Q: What chemical problem does this site pose? The target is a PadR family transcriptional regulator from Terriglobia, possibly a single domain of it, and the binder is an antibody Fv with a heavy chain (HC) and a light chain (LC).
Target sequence: MSKQGPAGPRGSLFQGTLDLLVLRILTSGPQHGYAISRRLGELSGEWLQIDEGSLYPCLYRMEERGWVRSETALSENKRKARYYSLTGTGKRHLQLELDNWLQFRNVVENVIEKA
Starting HC and LC: VH: EVQLVQSGAEVKKPGASVKVSCKASGYTFIFSYTYWVRQAPGQGLEWIGEIFPLDGDANFNEKFKSRATLTVDTSTSTAYLELSSLRSEDTAVYYCARPSDEDYWGQGTLVTVSS VL: DIQMTQSPSSLSASVGDRVTITCKASQNIKIGLAWFQQKPGKAPKGLIRSDYERLSGVPSRFSGSGSGTDFTLTISSLQPEDFATYYCQQGFSYPYTFGQGTKVEIK

The two are predicted to dock like this:
Amino acid sequence: MSKQGPAGPRGSLFQGTLDLLVLRILTSGPQHGYAISRRLGELSGEWLQIDEGSLYPCLYRMEERGWVRSETALSENKRKARYYSLTGTGKRHLQLELDNWLQFRNVVENVIEKA
Amino acid sequence: EVQLVQSGAEVKKPGASVKVSCKASGYTFIFSYTYWVRQAPGQGLEWIGEIFPLDGDANFNEKFKSRATLTVDTSTSTAYLELSSLRSEDTAVYYCARPSDEDYWGQGTLVTVSS
Amino acid sequence: DIQMTQSPSSLSASVGDRVTITCKASQNIKIGLAWFQQKPGKAPKGLIRSDYERLSGVPSRFSGSGSGTDFTLTISSLQPEDFATYYCQQGFSYPYTFGQGTKVEIK
């Protein structure tokens, strides 16, 4: 399976973009780590291929900051998995990240289009 | 500037329904949570629920879940709270809010339920 | 539901005083607490996010601390515009419950 474009958050993603994407995916309900990774791949047409080495440190940091919480539950395959849920604190942070992204996007587009 | 402008005061009889509107301006409505909070006269604050307009997902305080509906109209950037089967203890000021690092609240809508 | 208990329910203080308000959660909410200010006849106003960042425009005399079940809002030097009711709110799990409020009055 070949990678397309920038692969993972190895300096090819805008700083903080992974946080935004993960938090946004969790708005639709609890997800285990593999499901988050798969959903990122699906939504990006497989352009994003976020590996465990990038995703789980992100989730750990988010849990320490109270943006997500986790619990162990049975998956659809009857195996134990760690599920992550977005907290109200995390939703407030997601809002901050969305506001910053929209402002950043507009600034970049204006400079490119009007310079 | 961010503004949340709510509909006017309502007087209702027990058993009726009320629909409070919250018109947003000055921000990207579809990418922002809208929270609903109420405050009975002389009392504290009570979280009712929230909605994310982009996908229409709503979450509720279980206390209200059977009687409350949260909707949005993205074409008018307006959020709605509808509360049915009203009781006298539903008498309160109802607020909508946009949580972010510049927390914005509507002016409040007084709903009076009297027999 | 997570119950949030504030102490004291009211206090009297003078301009320049250091004011401390506590909020206790009925279960561990980690750092999932926010603080709000409300003046009579007005909507609440956010002060402190649960990561202890002040919201935009909030003076540096306001600070939050604590984790787990015990949390504190501190006003280091009370100003005339700080006489209001203060609420904590947990953002850890539904429903996002508020404390009952602490009224800060002029002495």

A: The site mixes charge with grease. Target Arg24, Arg65, Arg69, Lys91 and Arg92 make it strongly basic, Asp99 and Glu63 add isolated acids, and Leu94, Leu96, Leu98 and Leu102 offer oily helix surface between them. A binder has to answer the charges without leaving the leucines facing water. Every structure and binding effect discussed here is inferred by computation, not observed in an experiment. Residues are numbered sequentially along each chain.

Q: Take a first variant: HC Tyr33 to Leu in CDR-H1, HC Phe52 to Ile in CDR-H2, HC Arg98 to Asn in CDR-H3 and LC Tyr96 to Phe in CDR-L3. How does it fare against the start?

A: A large predicted loss, so the start remains the best design so far. There, HC Tyr33 packs on target Lys91 and its backbone hydrogen-bonds to Gln95, HC Phe52 covers Arg24 and Leu98, HC Arg98 pairs with Asp99, and LC Tyr96 hydrogen-bonds to Lys91 and the Gly88 backbone. The model finds no dependable placement for the variant. Losing the Arg98 charge and two tyrosine hydroxyls probably hurts, but the edits can't be separated.

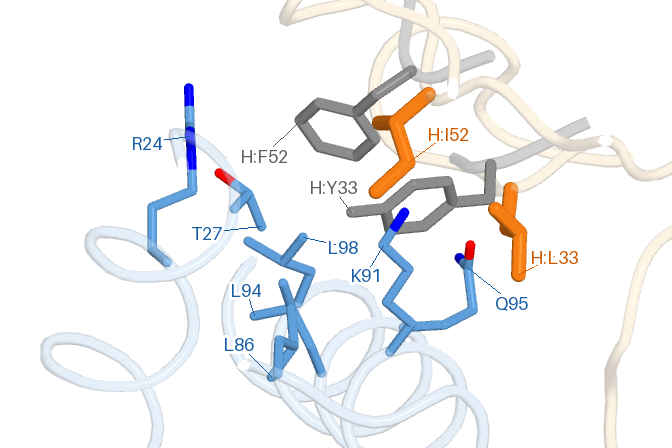
HC Tyr33 to Leu and Phe52 to Ile near target Arg24, Lys91, Gln95 and Leu98, with old side chains gray, new ones orange and target residues blue. Here and below, any dashes link polar atoms that lie close in one sampled model; the text goes by what most predictions agree on, which may be fewer bonds.

Q: What about HC Tyr33 to His, together with LC Ile31 to Ala in CDR-L1?

A: The predicted effect is negative, and the start is kept. His33 still packs on target Lys91, but the backbone hydrogen bond to Gln95 goes. LC Ile31 had rested on Arg65, and the smaller Ala hardly reaches it. HC Phe52 also loses Leu98. Reduced side-chain bulk at LC position 31 may contribute.

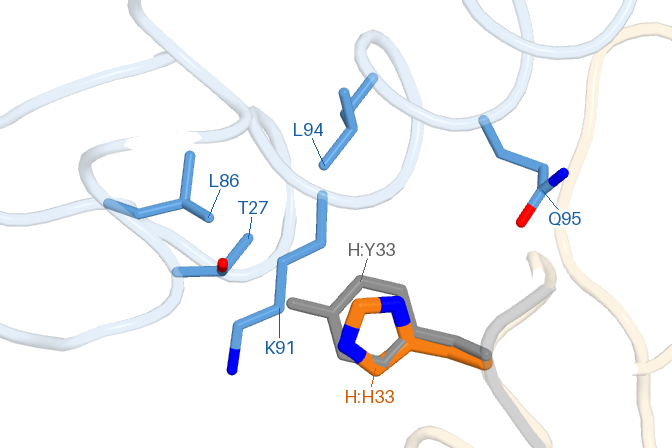
HC Tyr33 to His beside target Lys91 and Gln95.

Q: Now two light-chain edits: Gly32 to Leu in CDR-L1 and Phe92 to Ile in CDR-L3.

A: By the model, this variant is much less likely to bind, and neither edit is carried forward. LC Gly32 makes only slight contact with target Thr89, while LC Phe92 packs on Arg69 and hydrogen-bonds to it through its backbone. No trustworthy pose emerges for the replacements. One possible reason is that Ile lacks the aromatic face that Phe offers Arg69.

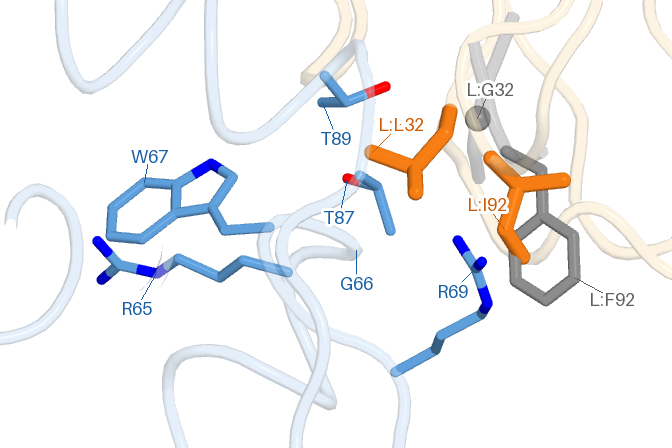
LC Phe92 to Ile and Gly32 to Leu, laid onto the earlier design's pose, near target Arg69, Thr87 and Thr89.

Q: And HC Tyr33 to Arg with HC Asp103 to Phe, the second in CDR-H3?

A: This pair is predicted to be severely damaging; the start stands. HC Tyr33 packs on target Lys91, and HC Asp103 forms a salt bridge with Arg92. The variant's own pose is too uncertain to read. Charge offers a likely reason: one edit brings a positive group towards a lysine, and the other removes a negative one from an arginine.

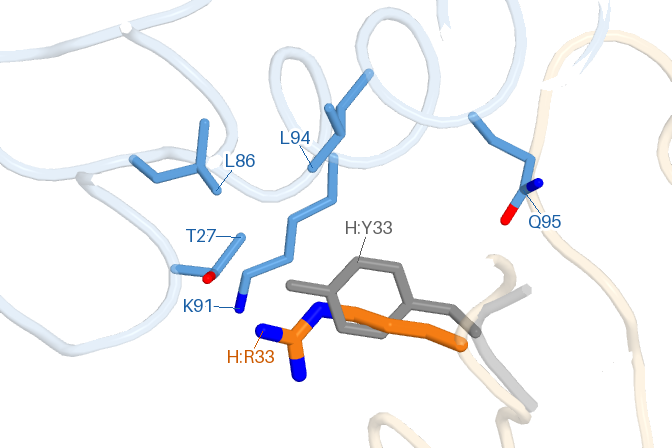
HC Tyr33 to Arg, laid onto the earlier design's pose, near target Lys91, Leu94 and Gln95.

Q: Next, HC Ser100 to Tyr in CDR-H3 and LC Ser93 to Asp in CDR-L3.

A: A predicted gain, and both edits enter the best design so far. The old serines only grazed the target. Tyr100 packs on Gly88 and Thr89 and hydrogen-bonds to the Thr89 backbone, while LC Asp93 forms a salt bridge with Arg69. There is a cost: the backbones of HC Phe31 and Tyr33 lose their hydrogen bonds to Gln95. An acid facing an arginine is a plausible source of the gain, though the tyrosine may matter as much.

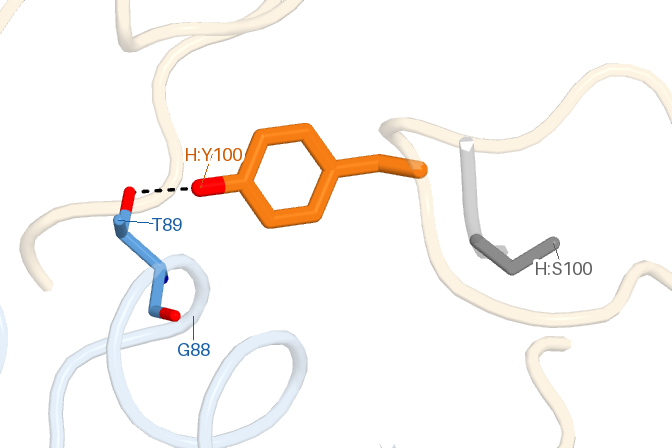
HC Ser100 to Tyr at target Gly88 and Thr89, with the old binder laid onto the new pose.

Q: On that design, try HC Ser32 to Asn, HC Phe52 to Trp, LC Asp93 to Tyr and LC Tyr96 to Lys.

A: The predicted loss is large, and all four edits are dropped. Before them, HC Ser32 hydrogen-bonds to target Gln95, HC Phe52 packs on Arg24 and Thr27, LC Asp93 pairs with Arg69, and LC Tyr96 bonds to Lys91 and the Gly88 backbone. The new arrangement can't be placed with any assurance. Charge again looks relevant, since an acid is lost beside Arg69 and a lysine is introduced near Lys91.

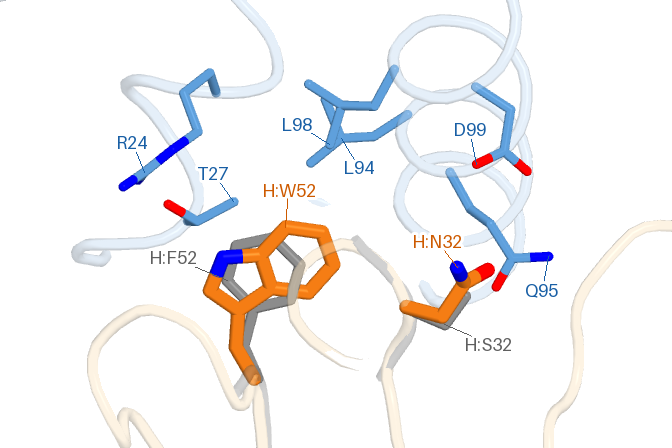
HC Phe52 to Trp and Ser32 to Asn, laid onto the earlier design's pose, near target Arg24, Thr27 and Gln95.

Q: What if LC Gly32 becomes Val and LC Phe92 becomes Tyr?

A: This variant is more likely to bind, by the model, and becomes the best design so far. LC Gly32 had no lasting contact; Val32 packs on target Thr87. Tyr92 keeps what Phe92 had, namely packing on Arg69 and Thr87 and a backbone hydrogen bond to Arg69. HC Ser32 gives up its hydrogen bond to Gln95. The added nonpolar contact from Val32 may explain part of the benefit.

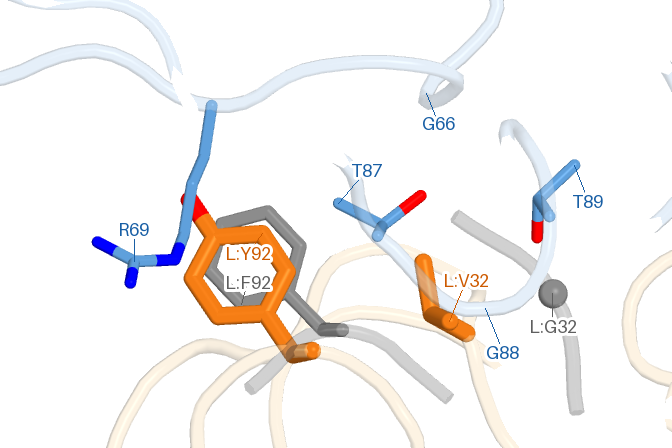
LC Phe92 to Tyr and Gly32 to Val around target Arg69, Thr87 and Thr89.

Q: Then HC Phe52 to Gln and HC Tyr100 to Arg.

A: Strongly negative, by prediction, and the best design so far is unchanged. HC Phe52 had packed on target Arg24, Thr27, Leu94 and Leu98; Gln52 holds on to none of them. Arg100 leaves Gly88, Lys91 and Arg92 for Gln95, Leu96 and Asp99, forming a salt bridge with Asp99. That new bridge evidently doesn't compensate in the model. Swapping an aromatic ring for a polar chain over leucines is a reasonable suspect.

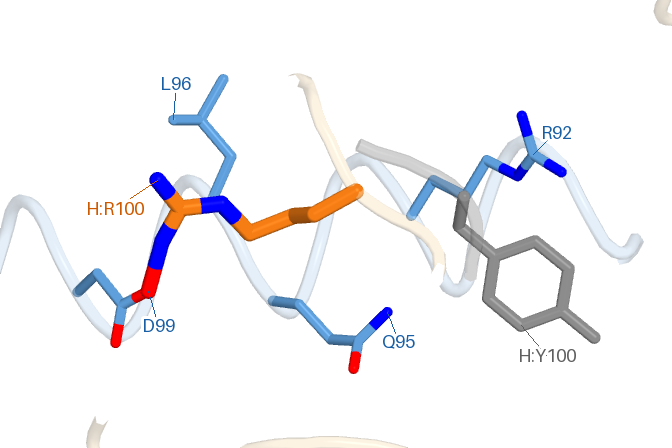
HC Tyr100 to Arg near target Arg92, Leu96 and Asp99, with the old binder laid onto the new pose.

Q: Consider HC Phe31 to Leu in CDR-H1 with HC Asp55 to Leu in CDR-H2.

A: Less likely to bind, the model says, so neither is kept. Leu31 still packs on target Leu98 but loses Leu102. Leu55 still touches Thr27, without the salt bridge to Arg24 or the hydrogen bond to Thr27 that Asp55 made. A leucine can't answer an arginine's charge, which probably accounts for some of the loss.

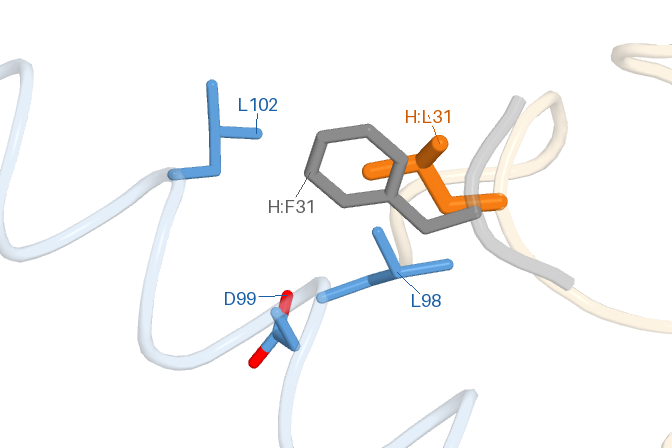
HC Phe31 to Leu beside target Leu98, Asp99 and Leu102.

Q: A broader variant: HC Phe31 to Tyr, HC Pro99 to Asp and HC Asp101 to Glu, the last two in CDR-H3, plus LC Gly91 to Asp in CDR-L3.

A: The predicted effect is positive, and all four edits are carried forward. Tyr31 keeps the packing on target Leu98 and Leu102. HC Asp99 adds a salt bridge with Arg92 while retaining a backbone hydrogen bond to Gln95. Glu101 still packs on Leu96 but gives up Asp101's salt bridge with Arg92. LC Asp91 keeps its backbone pairing with Gly88, and its side chain gains a hydrogen bond to the Thr89 backbone. HC Tyr100 moves off Gly88 and now hydrogen-bonds to target Asp99. More acid on a basic surface fits the gain, but no single edit can claim it.

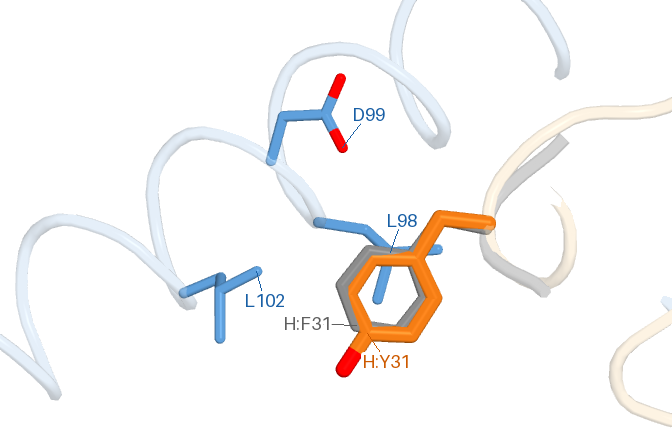
HC Phe31 to Tyr beside target Leu98, Asp99 and Leu102.

Q: From there, HC Phe52 to Tyr and LC Ile31 to Asp?

A: A predicted loss; the design before it stays. Tyr52 packs on target Arg24 and Thr27 just as Phe52 did, and LC Asp31 makes no lasting contact, where Ile31 had only brushed Arg65. Elsewhere, LC Asp91 and Tyr96 lose their hydrogen bonds to the backbones of Thr89 and Gly88. Those losses fit the result, but the contacts don't show why these edits would cause them.

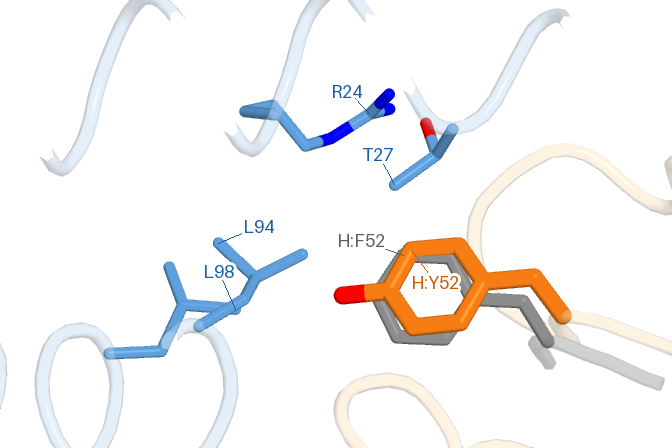
HC Phe52 to Tyr around target Arg24, Thr27, Leu94 and Leu98.

Q: How about HC Tyr33 to Asn and HC Tyr35 to Phe, both in CDR-H1?

A: Predicted to be damaging, and not adopted. Asn33 retains the packing on target Lys91 and the backbone hydrogen bond to Gln95. Tyr35 barely met Lys91, and Phe35 doesn't meet it at all. Around them, HC Glu50 no longer packs on Lys91, and LC Tyr96 loses its hydrogen bond there. Asn's lack of an aromatic ring may weaken the contact with Lys91 even though it persists.

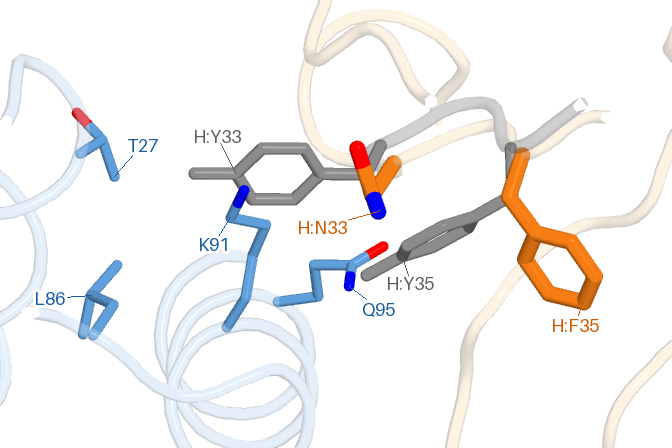
HC Tyr33 to Asn and Tyr35 to Phe near target Lys91 and Gln95.

Q: And HC Tyr35 to Trp with HC Phe52 to Ser?

A: The model expects weaker binding, so the best design so far holds. Trp35 only skims target Arg92, much as Tyr35 skimmed Lys91. Ser52 drops the packing on Arg24 and Thr27 entirely, and HC Glu101 comes off Leu96. Serine is probably too small and polar to replace phenylalanine's cover.

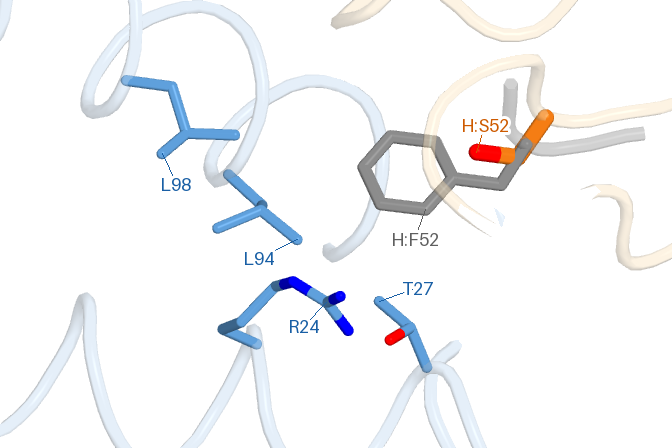
HC Phe52 to Ser near target Arg24, Thr27 and Leu98.

Q: HC Tyr33 to Lys, with LC Arg49 to Lys in the framework?

A: Here the predicted loss is large, and both edits are discarded. Lys33 keeps Tyr33's listed contacts with target Lys91 and Gln95, and LC Lys49 still packs on Arg92 despite the like charge that Arg49 also carried. HC Glu50, however, no longer packs on Lys91. Lysine against lysine at HC position 33 is the likeliest problem.

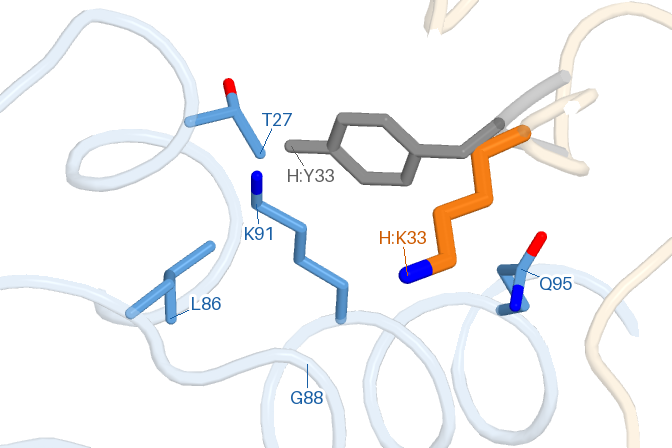
HC Tyr33 to Lys facing target Lys91 and Gln95.

Q: Two more in CDR-L3: LC Tyr92 to Ser and LC Tyr96 to His.

A: Much less likely to bind, on the model's account; the tyrosines stay. Ser92 hydrogen-bonds to target Arg69 but loses Tyr92's packing on it. His96 scarcely touches Lys91 and gives up both the packing and the hydrogen bond at Gly88. Smaller side chains covering less surface would fit this outcome.

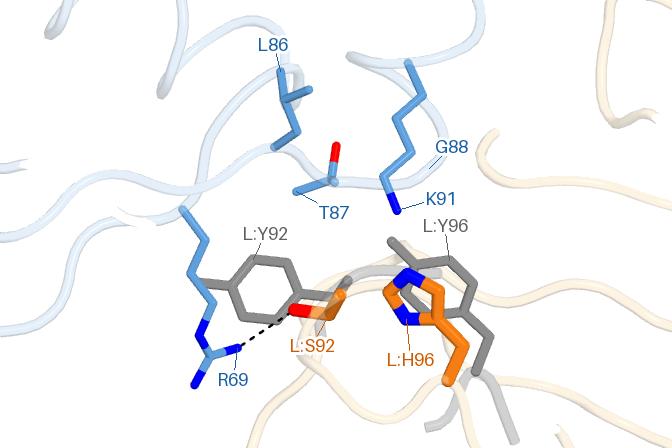
LC Tyr96 to His and Tyr92 to Ser near target Arg69, Gly88 and Lys91.

Q: LC Asp91 to Asn and LC Asp93 to Glu?

A: Predicted to be tolerated, with essentially no change, so the existing design is retained. Asn91 keeps the backbone pairing with target Gly88 but not the side-chain hydrogen bond to the Thr89 backbone. Glu93 preserves the packing and salt bridge with Arg69, as expected from an acid of the same charge. LC Tyr92 loses its backbone hydrogen bond to Arg69, while LC Ser50 gains one to Thr89.

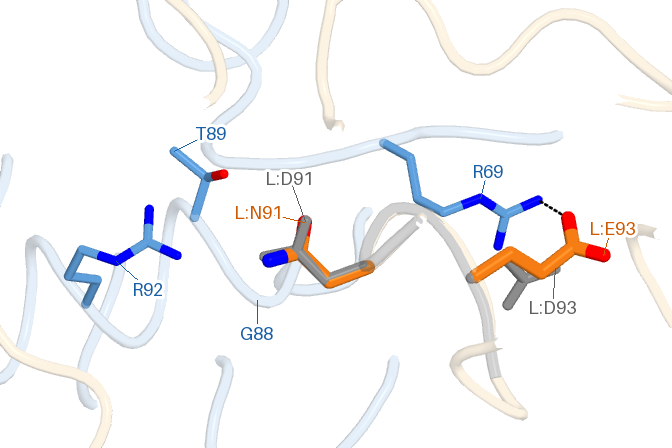
LC Asp91 to Asn and Asp93 to Glu around target Arg69, Gly88 and Thr89.

Q: HC Phe52 to Met with LC Tyr94 to Asp in CDR-L3?

A: Neutral, by prediction, and the best design so far doesn't change. Met52 merely grazes target Leu98 where Phe52 packed on Arg24 and Thr27, and LC Asp94 loses Tyr94's hydrogen bond to Lys91. On contacts alone a loss would seem natural, so they don't explain the result. Met is at least still nonpolar.

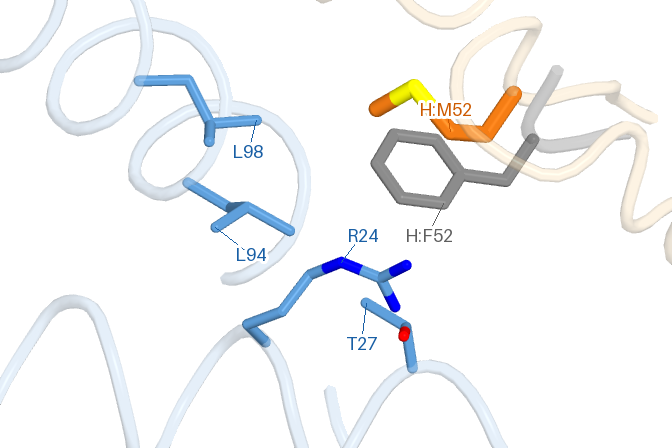
HC Phe52 to Met near target Arg24, Thr27 and Leu98.

Q: Finally, HC Tyr31 to Glu, Tyr33 to Ser, Asp99 to Glu and Tyr100 to Phe?

A: A large predicted loss, and none is accepted. Glu31 leaves target Leu98 and Leu102, and Ser33 leaves Lys91. HC Glu99 packs on Arg92 without Asp99's salt bridge or its backbone hydrogen bond to Gln95. Phe100 keeps its packing but not the hydrogen bond to target Asp99, and HC Arg98 loses its salt bridge with that residue too. A charged group facing leucines is one likely fault among several.

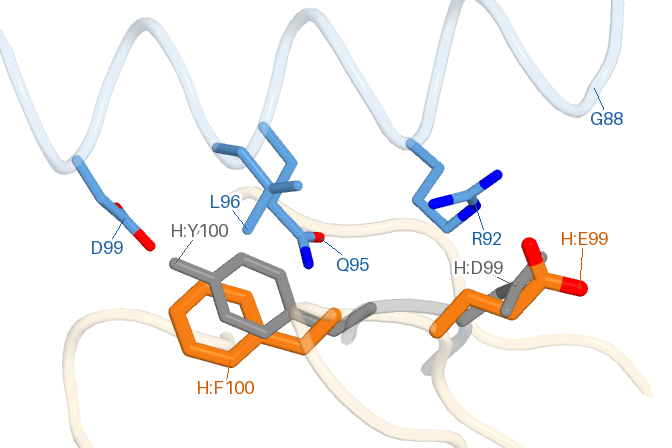
HC Tyr100 to Phe and Asp99 to Glu near target Arg92, Gln95, Leu96 and Asp99.

Q: Which design ends up best overall?

A: The one that combines HC Phe31 to Tyr, Pro99 to Asp, Ser100 to Tyr and Asp101 to Glu with LC Gly32 to Val, Gly91 to Asp, Phe92 to Tyr and Ser93 to Asp. It is predicted to be far better than the start, and its interface is modelled with confidence.
Final HC and LC: VH: EVQLVQSGAEVKKPGASVKVSCKASGYTFIYSYTYWVRQAPGQGLEWIGEIFPLDGDANFNEKFKSRATLTVDTSTSTAYLELSSLRSEDTAVYYCARDYEEDYWGQGTLVTVSS VL: DIQMTQSPSSLSASVGDRVTITCKASQNIKIVLAWFQQKPGKAPKGLIRSDYERLSGVPSRFSGSGSGTDFTLTISSLQPEDFATYYCQQDYDYPYTFGQGTKVEIK

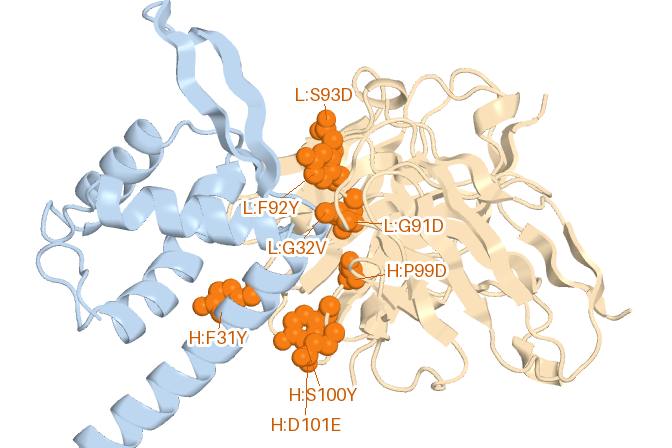
The whole final complex, with the target pale blue, the binder pale orange and the side chains that differ from the start shown as orange spheres.

Q: So what does this target want from a binder?

A: The predictions favor acids where the target is basic. LC Asp93 answers Arg69, and Glu seems to serve there too. HC Asp99 answers Arg92, HC Asp55 answers Arg24, and HC Glu50, never varied, answers Lys91. HC Arg98 plays the opposite part, facing target Asp99.

Aromatic side chains carry much of the rest. HC Tyr33 is the clearest case: Leu, His, Arg, Asn, Lys and Ser all came in variants predicted to be worse. LC Tyr96 is similar, with Phe, Lys and His all in strongly disfavored company. HC position 31 favors an aromatic residue over Leu or Glu against Leu98 and Leu102. HC position 100 favors Tyr, and LC position 92 favors Tyr or Phe over Ile or Ser. HC Phe52 is best kept, though Met appears tolerable. At LC position 32, Val sits in a favored variant and the larger Leu in a disfavored one.

The predictions advise against adding positive charge near Lys91, removing acids that face arginines, or putting small or polar residues over the oily patch. Every variant here changed more than one residue, so these are patterns rather than isolated effects, and whether the final design really binds remains unknown.